Student: What is the target, and where does the binder sit on it?

Tutor: It is a GTP cyclohydrolase 1 type 2 homolog. The binder, a nanobody, covers a patch of helices and loops where charged and hydrophobic side chains mix. All structures and binding effects here are computed, not measured.

Student: The target sequence is: MAQLSDIIAWCNQTLKAHEFRDYAPNGLQIEGTAEVRKILCAVTASQDAIDAAISAKADLLLVHHGYFWKGEPYPITGMRGNRIKSLIKHDISLVGYHLPLDSHPTLGNNAAIAEILELENIEALDPSERNPIGNIGYLNKPISPQDFKAFLSERLGFDAIHLDAQKTNIQKVGFCTGAAQDFITKAAEQNCDAYISGEVSERTFYEAKELDVHYYACGHHATERYGVQRLAKAISEQFNIEYSYFELNNPI

The starting nanobody is: DVQLQESGGGSVQAGGSLTLSCTASGLLIRFQRMGWYRQAPGKERELIATISWSGKAKYKDSVQGRFIITRDNTGDNTKSTVTLQMNRLKPEDTAVYYCNTYNYPTLIDTWGQGTRVTVSS

Co-folded model of the target and the binder:
Amino acid sequence: MAQLSDIIAWCNQTLKAHEFRDYAPNGLQIEGTAEVRKILCAVTASQDAIDAAISAKADLLLVHHGYFWKGEPYPITGMRGNRIKSLIKHDISLVGYHLPLDSHPTLGNNAAIAEILELENIEALDPSERNPIGNIGYLNKPISPQDFKAFLSERLGFDAIHLDAQKTNIQKVGFCTGAAQDFITKAAEQNCDAYISGEVSERTFYEAKELDVHYYACGHHATERYGVQRLAKAISEQFNIEYSYFELNNPI
Amino acid sequence: DVQLQESGGGSVQAGGSLTLSCTASGLLIRFQRMGWYRQAPGKERELIATISWSGKAKYKDSVQGRFIITRDNTGDNTKSTVTLQMNRLKPEDTAVYYCNTYNYPTLIDTWGQGTRVTVSS
């Protein structure tokens, strides 16, 4: 059993949350019980994730995608209201880490992708960023674009969408999880052979061809399910409390 | 859907050598990390060697320099043969040896049935 305030302080310090200008609050979003025995982690704080937390008797729901995004209306009604009422009724805290959990060099979503794909010599995708949310890495040996598609699909568990380019070998790989398809221009500037993100836009088809960077959409959910699990595990080890992960098959 | 079959176990005198083989099949087995674990009587199963999709090997300190893991991906993405050459065997190497692959999306290990190695002094 651990204090909620100690967990939040530890996470904020570990992830350097105050160093990020983000689109939603990082840290505590909905306050529940002060004493935490069990964490449930999930990518997104959906009603299904809340219901799973209730069933698991979790005291804290830890997510990558929480609430209170910029531009959301202030009144708490409808779907958002139902989610928040469920959390409050069951005294469950909601804690979310967005960009800090993408960026962190060992716990983060990008760090997990680099490890899963066995990429070496990790650098920032945008060298001007103090806390990069995208990276570059190198495969141990060159691979064809077709074989790379199969490799990605196997390792990330999503049938990758491949937008073709001219290069016949992939070794230098740019990557940024989630909906970062527009960073293909940064990958081109860094002379990457391929660029990986989660989602894809209609315009990405032309950009891949014209910039000569193979593009792979590997799933927003599939590329971002590891950070919350790594963070939950780290919290569990630090505070000697239980955690579990809730998976929902999101095809995006 | 992954099938793993070990072979090559047996009895050998200390200082001897054995070669274990694992034939692996699965839809994209070529791209999976594969490895060898062993379980001595009364002990936990322990990882002793891994080999990446590209052939890069890693070893536990207790077998480094004595064991060599290699991999041959035959012709397509669905089959792989992984070999463990075990040299300068010691009685402490007596165990059941399991071929292994790891599923990154689910974080689940898959195991073969195992092959027994006995090293007598």

How do they meet?

Tutor: Numbering runs sequentially along each chain, not by an antibody scheme. The binder's CDR1 lies along the target's helix from Asp147 to Arg155, CDR2 reaches Glu120, Asn140 and Lys141, and CDR3 rests against Ile116 and Arg155 to Gly157.

Student: If the binder acquires valine in place of Leu28, which way does binding move?

Tutor: Probably nowhere. This CDR1 residue leans on the target's Glu154 either way, so leucine's extra length seems unnecessary. The start remains the running best.

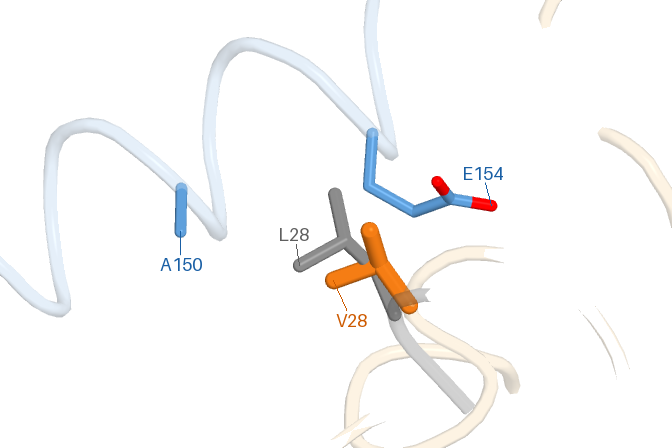
Valine in place of Leu28 near the target's Ala150 and Glu154, with the old side chain gray, the new one orange and target residues blue. Here and below, any dashes link polar atoms that lie close in one sampled model; a bond that most other predictions lack is treated as absent in the text.

Student: How does alanine in place of Pro105 compare with the running best?

Tutor: It probably matches it. In CDR3, proline rests on the target's Arg155, Leu156 and Gly157, while alanine only grazes that stretch and Tyr226. The ring's packing appears dispensable, but proline stays.

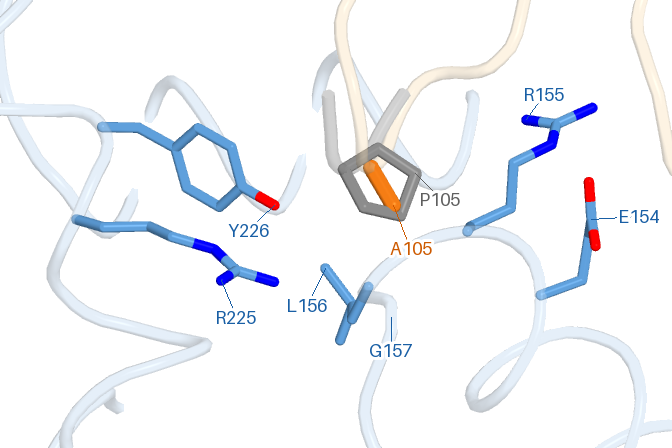
Alanine in place of Pro105, with the target's Glu154 to Gly157, Arg225 and Tyr226.

Student: Is arginine in place of Gln32 stronger, weaker or no change?

Tutor: Stronger, by prediction. This CDR1 glutamine packs against the target's Glu154 and hydrogen-bonds to it. Arginine keeps the packing and forms a salt bridge, so pairing opposite charges likely explains the gain. Arg32 joins the running best.

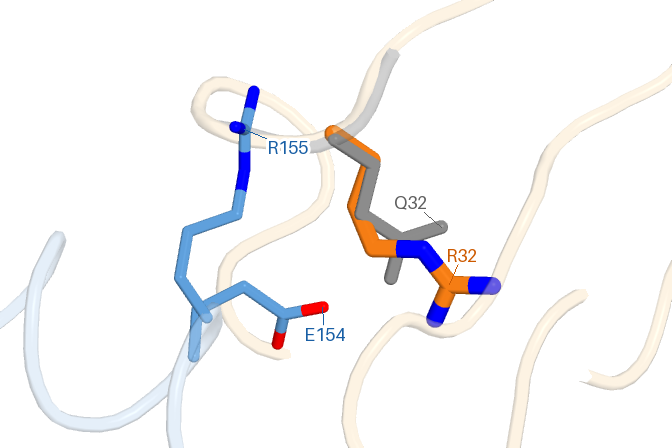
Arginine in place of Gln32, with the target's Glu154 and Arg155.

Student: Where does threonine in place of Arg33 rank?

Tutor: Level with the running best, in the model. The CDR1 arginine hardly reaches the target's Arg155, whereas threonine hydrogen-bonds to both Glu118 and Arg155. New bonds need not pay, perhaps because they replace bonds to water. Arg33 stays.

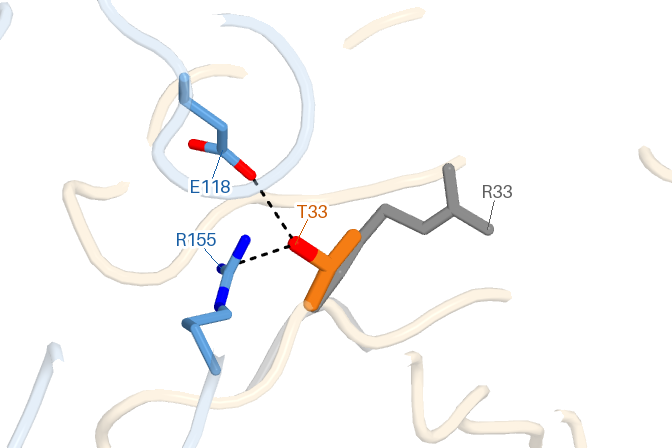
Threonine in place of Arg33, with the target's Glu118 and Arg155.

Student: Does lysine in place of Tyr104 help or hurt?

Tutor: It is predicted to hurt badly. The CDR3 tyrosine lies against the target's Ile116 and Arg155; with lysine, no reliable binding arrangement emerges. Plausibly a flexible, positive chain is a poor substitute for a ring between a hydrophobic residue and another positive charge.

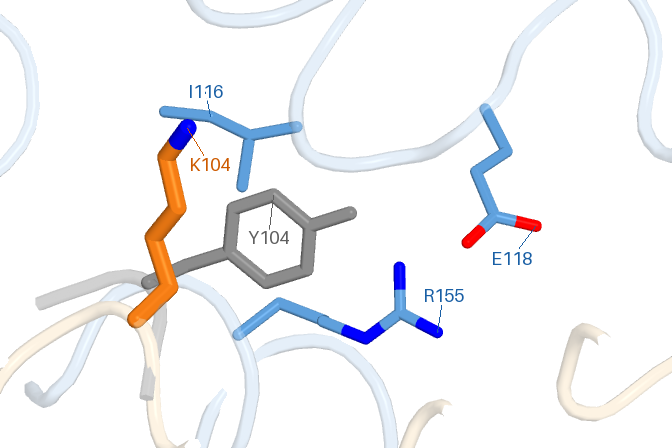
Lysine in place of Tyr104, with the target's Ile116, Glu118 and Arg155.

Student: Is leucine in place of Arg30 better, worse or equivalent?

Tutor: Worse, as computed. Arginine ties CDR1 to the target's Asp147 through a salt bridge, and leucine finds no lasting partner. The binder's Phe31 also loses its packing on the target's Glu154. A new backbone hydrogen bond from the binder's Tyr104 to the target's Tyr226 apparently cannot compensate.

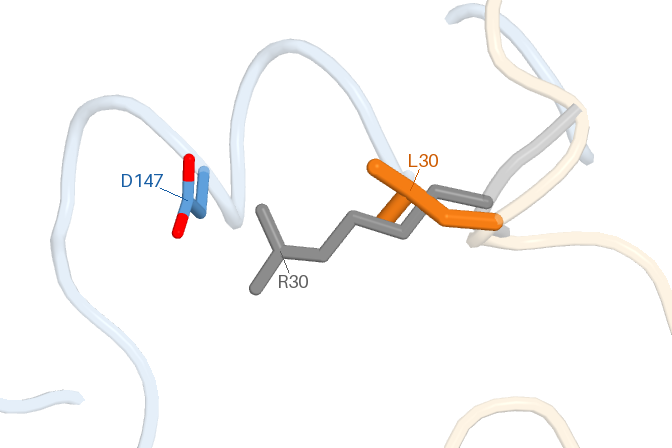
Leucine in place of Arg30, with the target's Asp147.

Student: Suppose the running best acquires lysine in place of Ser54. Where does binding go?

Tutor: Downward, most likely. This CDR2 serine hydrogen-bonds to the target's Asn140 and touches Lys141. Lysine still touches Lys141 but trades the Asn140 bond for one to the backbone of Pro142, and the binder's Trp53 loses contact with Lys141. A long, positive side chain may fit poorly beside the target's own lysine.

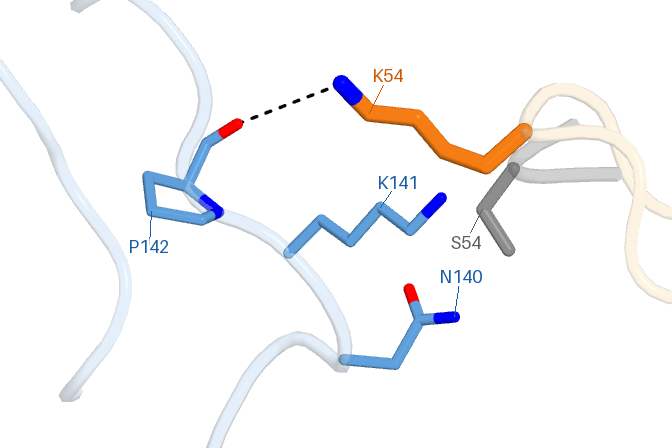
Lysine in place of Ser54, with the target's Asn140, Lys141 and Pro142.

Student: How do threonine in place of Ser52 and methionine in place of Tyr104 fare together?

Tutor: They probably underperform the running best by a wide margin. In CDR2, threonine packs against the target's Glu118, which serine only brushes. Methionine keeps tyrosine's contact with Ile116 but loses Arg155. The missing ring is a reasonable suspect, though this step cannot separate the mutations.

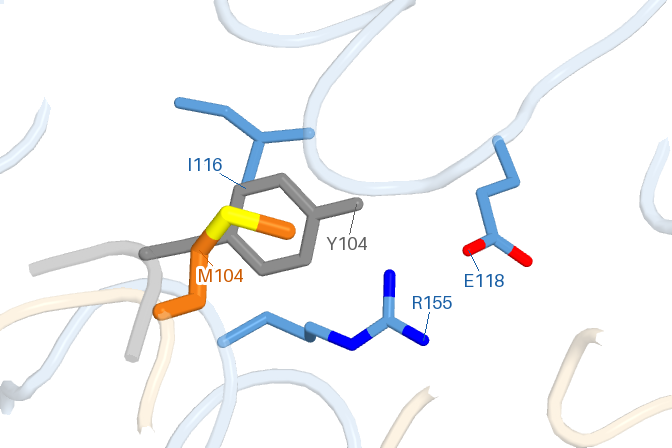
Methionine in place of Tyr104, with the target's Ile116, Glu118 and Arg155.

Student: Into which bin go histidine in place of Phe31 and aspartate in place of Arg33: stronger, weaker or unchanged?

Tutor: Much weaker, by prediction, and the model cannot place the binder with confidence. Phe31 normally spreads across the target's Asp147, Ala150, Phe151 and Glu154, with its backbone bonded to Arg155. Histidine is more polar, and aspartate brings negative charge near the target's Glu118, where Arg33 has little contact. Either or both could be responsible.

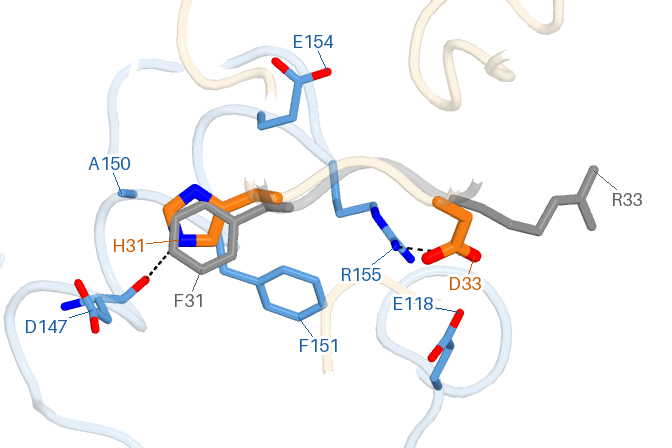
Histidine in place of Phe31 and aspartate in place of Arg33, with the target's Glu118, Asp147, Ala150, Phe151, Glu154 and Arg155.

Student: How would you rank phenylalanine in place of Tyr104 with methionine in place of Pro105?

Tutor: About level with the running best, as modelled. Phenylalanine preserves the packing on the target's Ile116 and Arg155, suggesting that the ring matters more than the hydroxyl. Methionine keeps proline's contacts with Leu156 and Gly157 but not Arg155. Neither is carried forward.

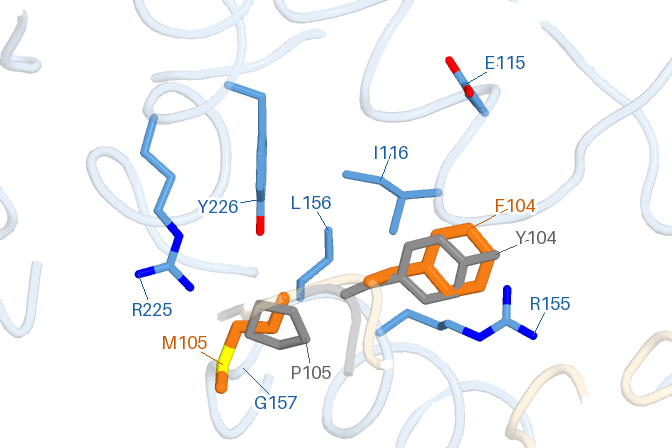
Phenylalanine in place of Tyr104 and methionine in place of Pro105, with the target's Glu115, Ile116, Arg155 to Gly157, Arg225 and Tyr226.

Student: Does asparagine in place of Arg30, with leucine in place of Phe31, help or hurt?

Tutor: The pair is expected to hurt greatly. Asparagine has no stable contact to replace the salt bridge to the target's Asp147. Leucine retains Ala150, Phe151 and the backbone bond to Arg155, but no longer covers Asp147 or Glu154. Both mutations thin CDR1's contact with this helix, and their shares are unknown.

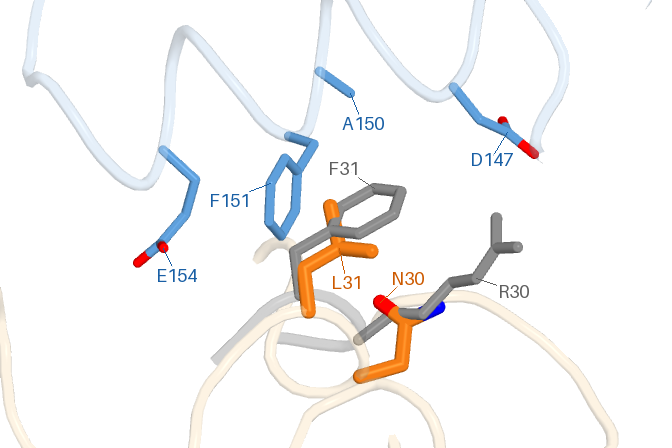
Asparagine in place of Arg30 and leucine in place of Phe31, with the target's Asp147, Ala150, Phe151 and Glu154.

Student: What about isoleucine in place of Trp53 with alanine in place of Pro105: better, worse or equivalent?

Tutor: Better, by prediction, and both enter the running best. In CDR2, tryptophan touches the target's Lys141, Ile143 and Phe151; isoleucine keeps only Phe151 but adds a backbone hydrogen bond to Glu118. Alanine gives up proline's packing and gains a backbone bond to the target's Arg225, while the backbone of the binder's Tyr104 bonds to the target's Tyr226.

Smaller residues may let the loops settle into better bonding positions. Alanine alone is neutral in the starting design, but isoleucine is never tried alone, so the credit belongs to the pair.

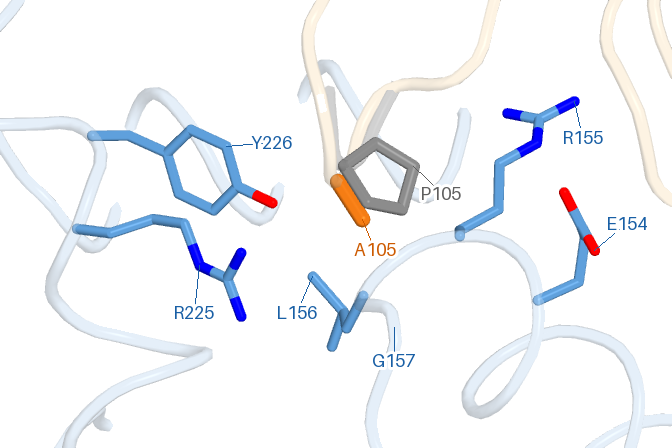
Alanine in place of Pro105, with the target's Glu154 to Gly157, Arg225 and Tyr226.

Student: If this running best acquires asparagine in place of Tyr104, which way does binding move?

Tutor: Down, most likely. Asparagine still touches the target's Ile116 and Arg155 and keeps the backbone bond to Tyr226, but the binder's Ala105 loses its bond to Arg225. A small amide presumably supports the loop less well than a broad ring.

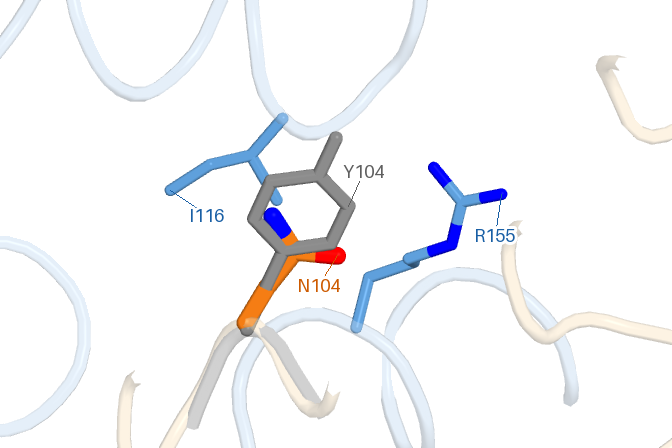
Asparagine in place of Tyr104, with the target's Ile116 and Arg155.

Student: How does threonine in place of Arg33 compare on this background?

Tutor: It probably underperforms the running best. Threonine again replaces a glancing contact with hydrogen bonds to the target's Glu118 and Arg155, but now the binder's Ile53 loses its backbone bond to Glu118. The two may compete for that glutamate, which would explain why the mutation is harmless before that bond exists.

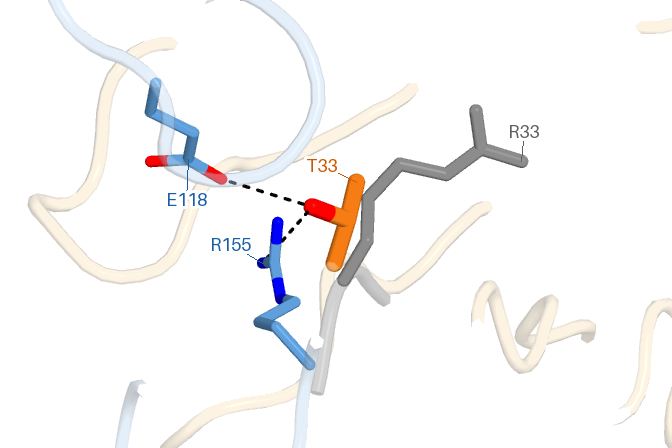
Threonine in place of Arg33, with the target's Glu118 and Arg155.

Student: And lysine in place of Tyr104 here: stronger, weaker or no change?

Tutor: Far weaker, as computed. Tyrosine packs on the target's Ile116 and Arg155 and bonds through its backbone to Tyr226, while the lysine variant again has no trustworthy placement. The added backbone bonds seem unable to offset losing the ring for a positive charge.

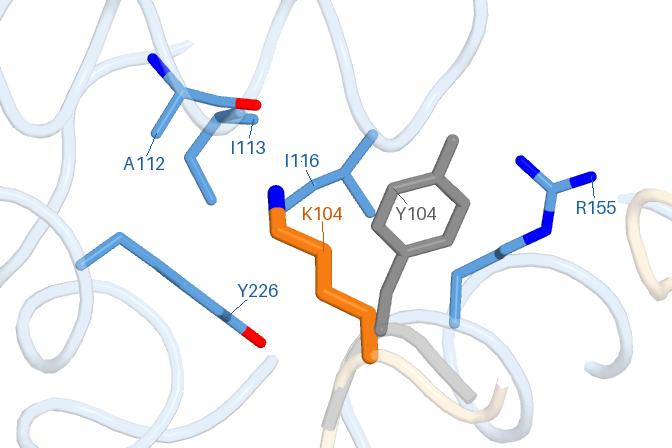
Lysine in place of Tyr104, laid onto the earlier design's pose, with the target's Ala112, Ile113, Ile116, Arg155 and Tyr226.

Student: Which design is best overall?

Tutor: The one with arginine in place of Gln32, isoleucine in place of Trp53 and alanine in place of Pro105. It is predicted to bind far better than the start, with a confidently modelled interface.

Its sequence is: DVQLQESGGGSVQAGGSLTLSCTASGLLIRFRRMGWYRQAPGKERELIATISISGKAKYKDSVQGRFIITRDNTGDNTKSTVTLQMNRLKPEDTAVYYCNTYNYATLIDTWGQGTRVTVSS

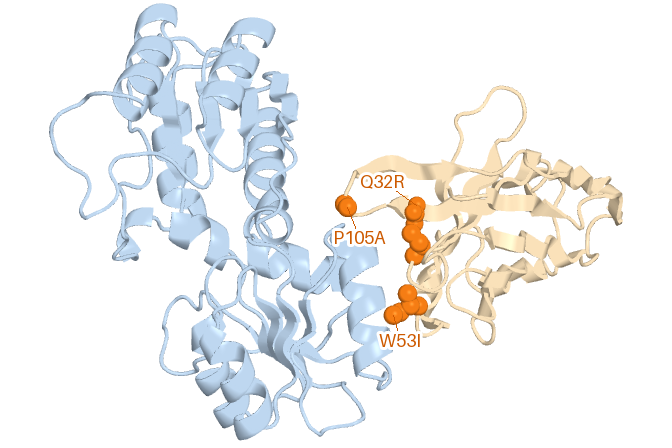
The final complex, with the target pale blue, the binder pale orange and side chains that differ from the start as orange spheres.

Student: So what does this target want from a binder?

Tutor: The predictions favor arginines at binder positions 30 and 32, pairing with the target's Asp147 and Glu154, and an aromatic ring at 104 against Ile116 and Arg155. They support keeping Phe31 on the helix, although it is only changed alongside other mutations, and a small, polar Ser54 beside the target's Asn140. Ile53 and Ala105 are favored together, with backbone bonds to the target's Glu118 and Arg225. The binder's Lys56 pairs with the target's Glu120 but is untested, and position 28 tolerates valine.

They disfavor lysine at 54 or 104, giving up the ring at 104 or the charge at 30, and threonine at 33 once Ile53 bonds to the target's Glu118.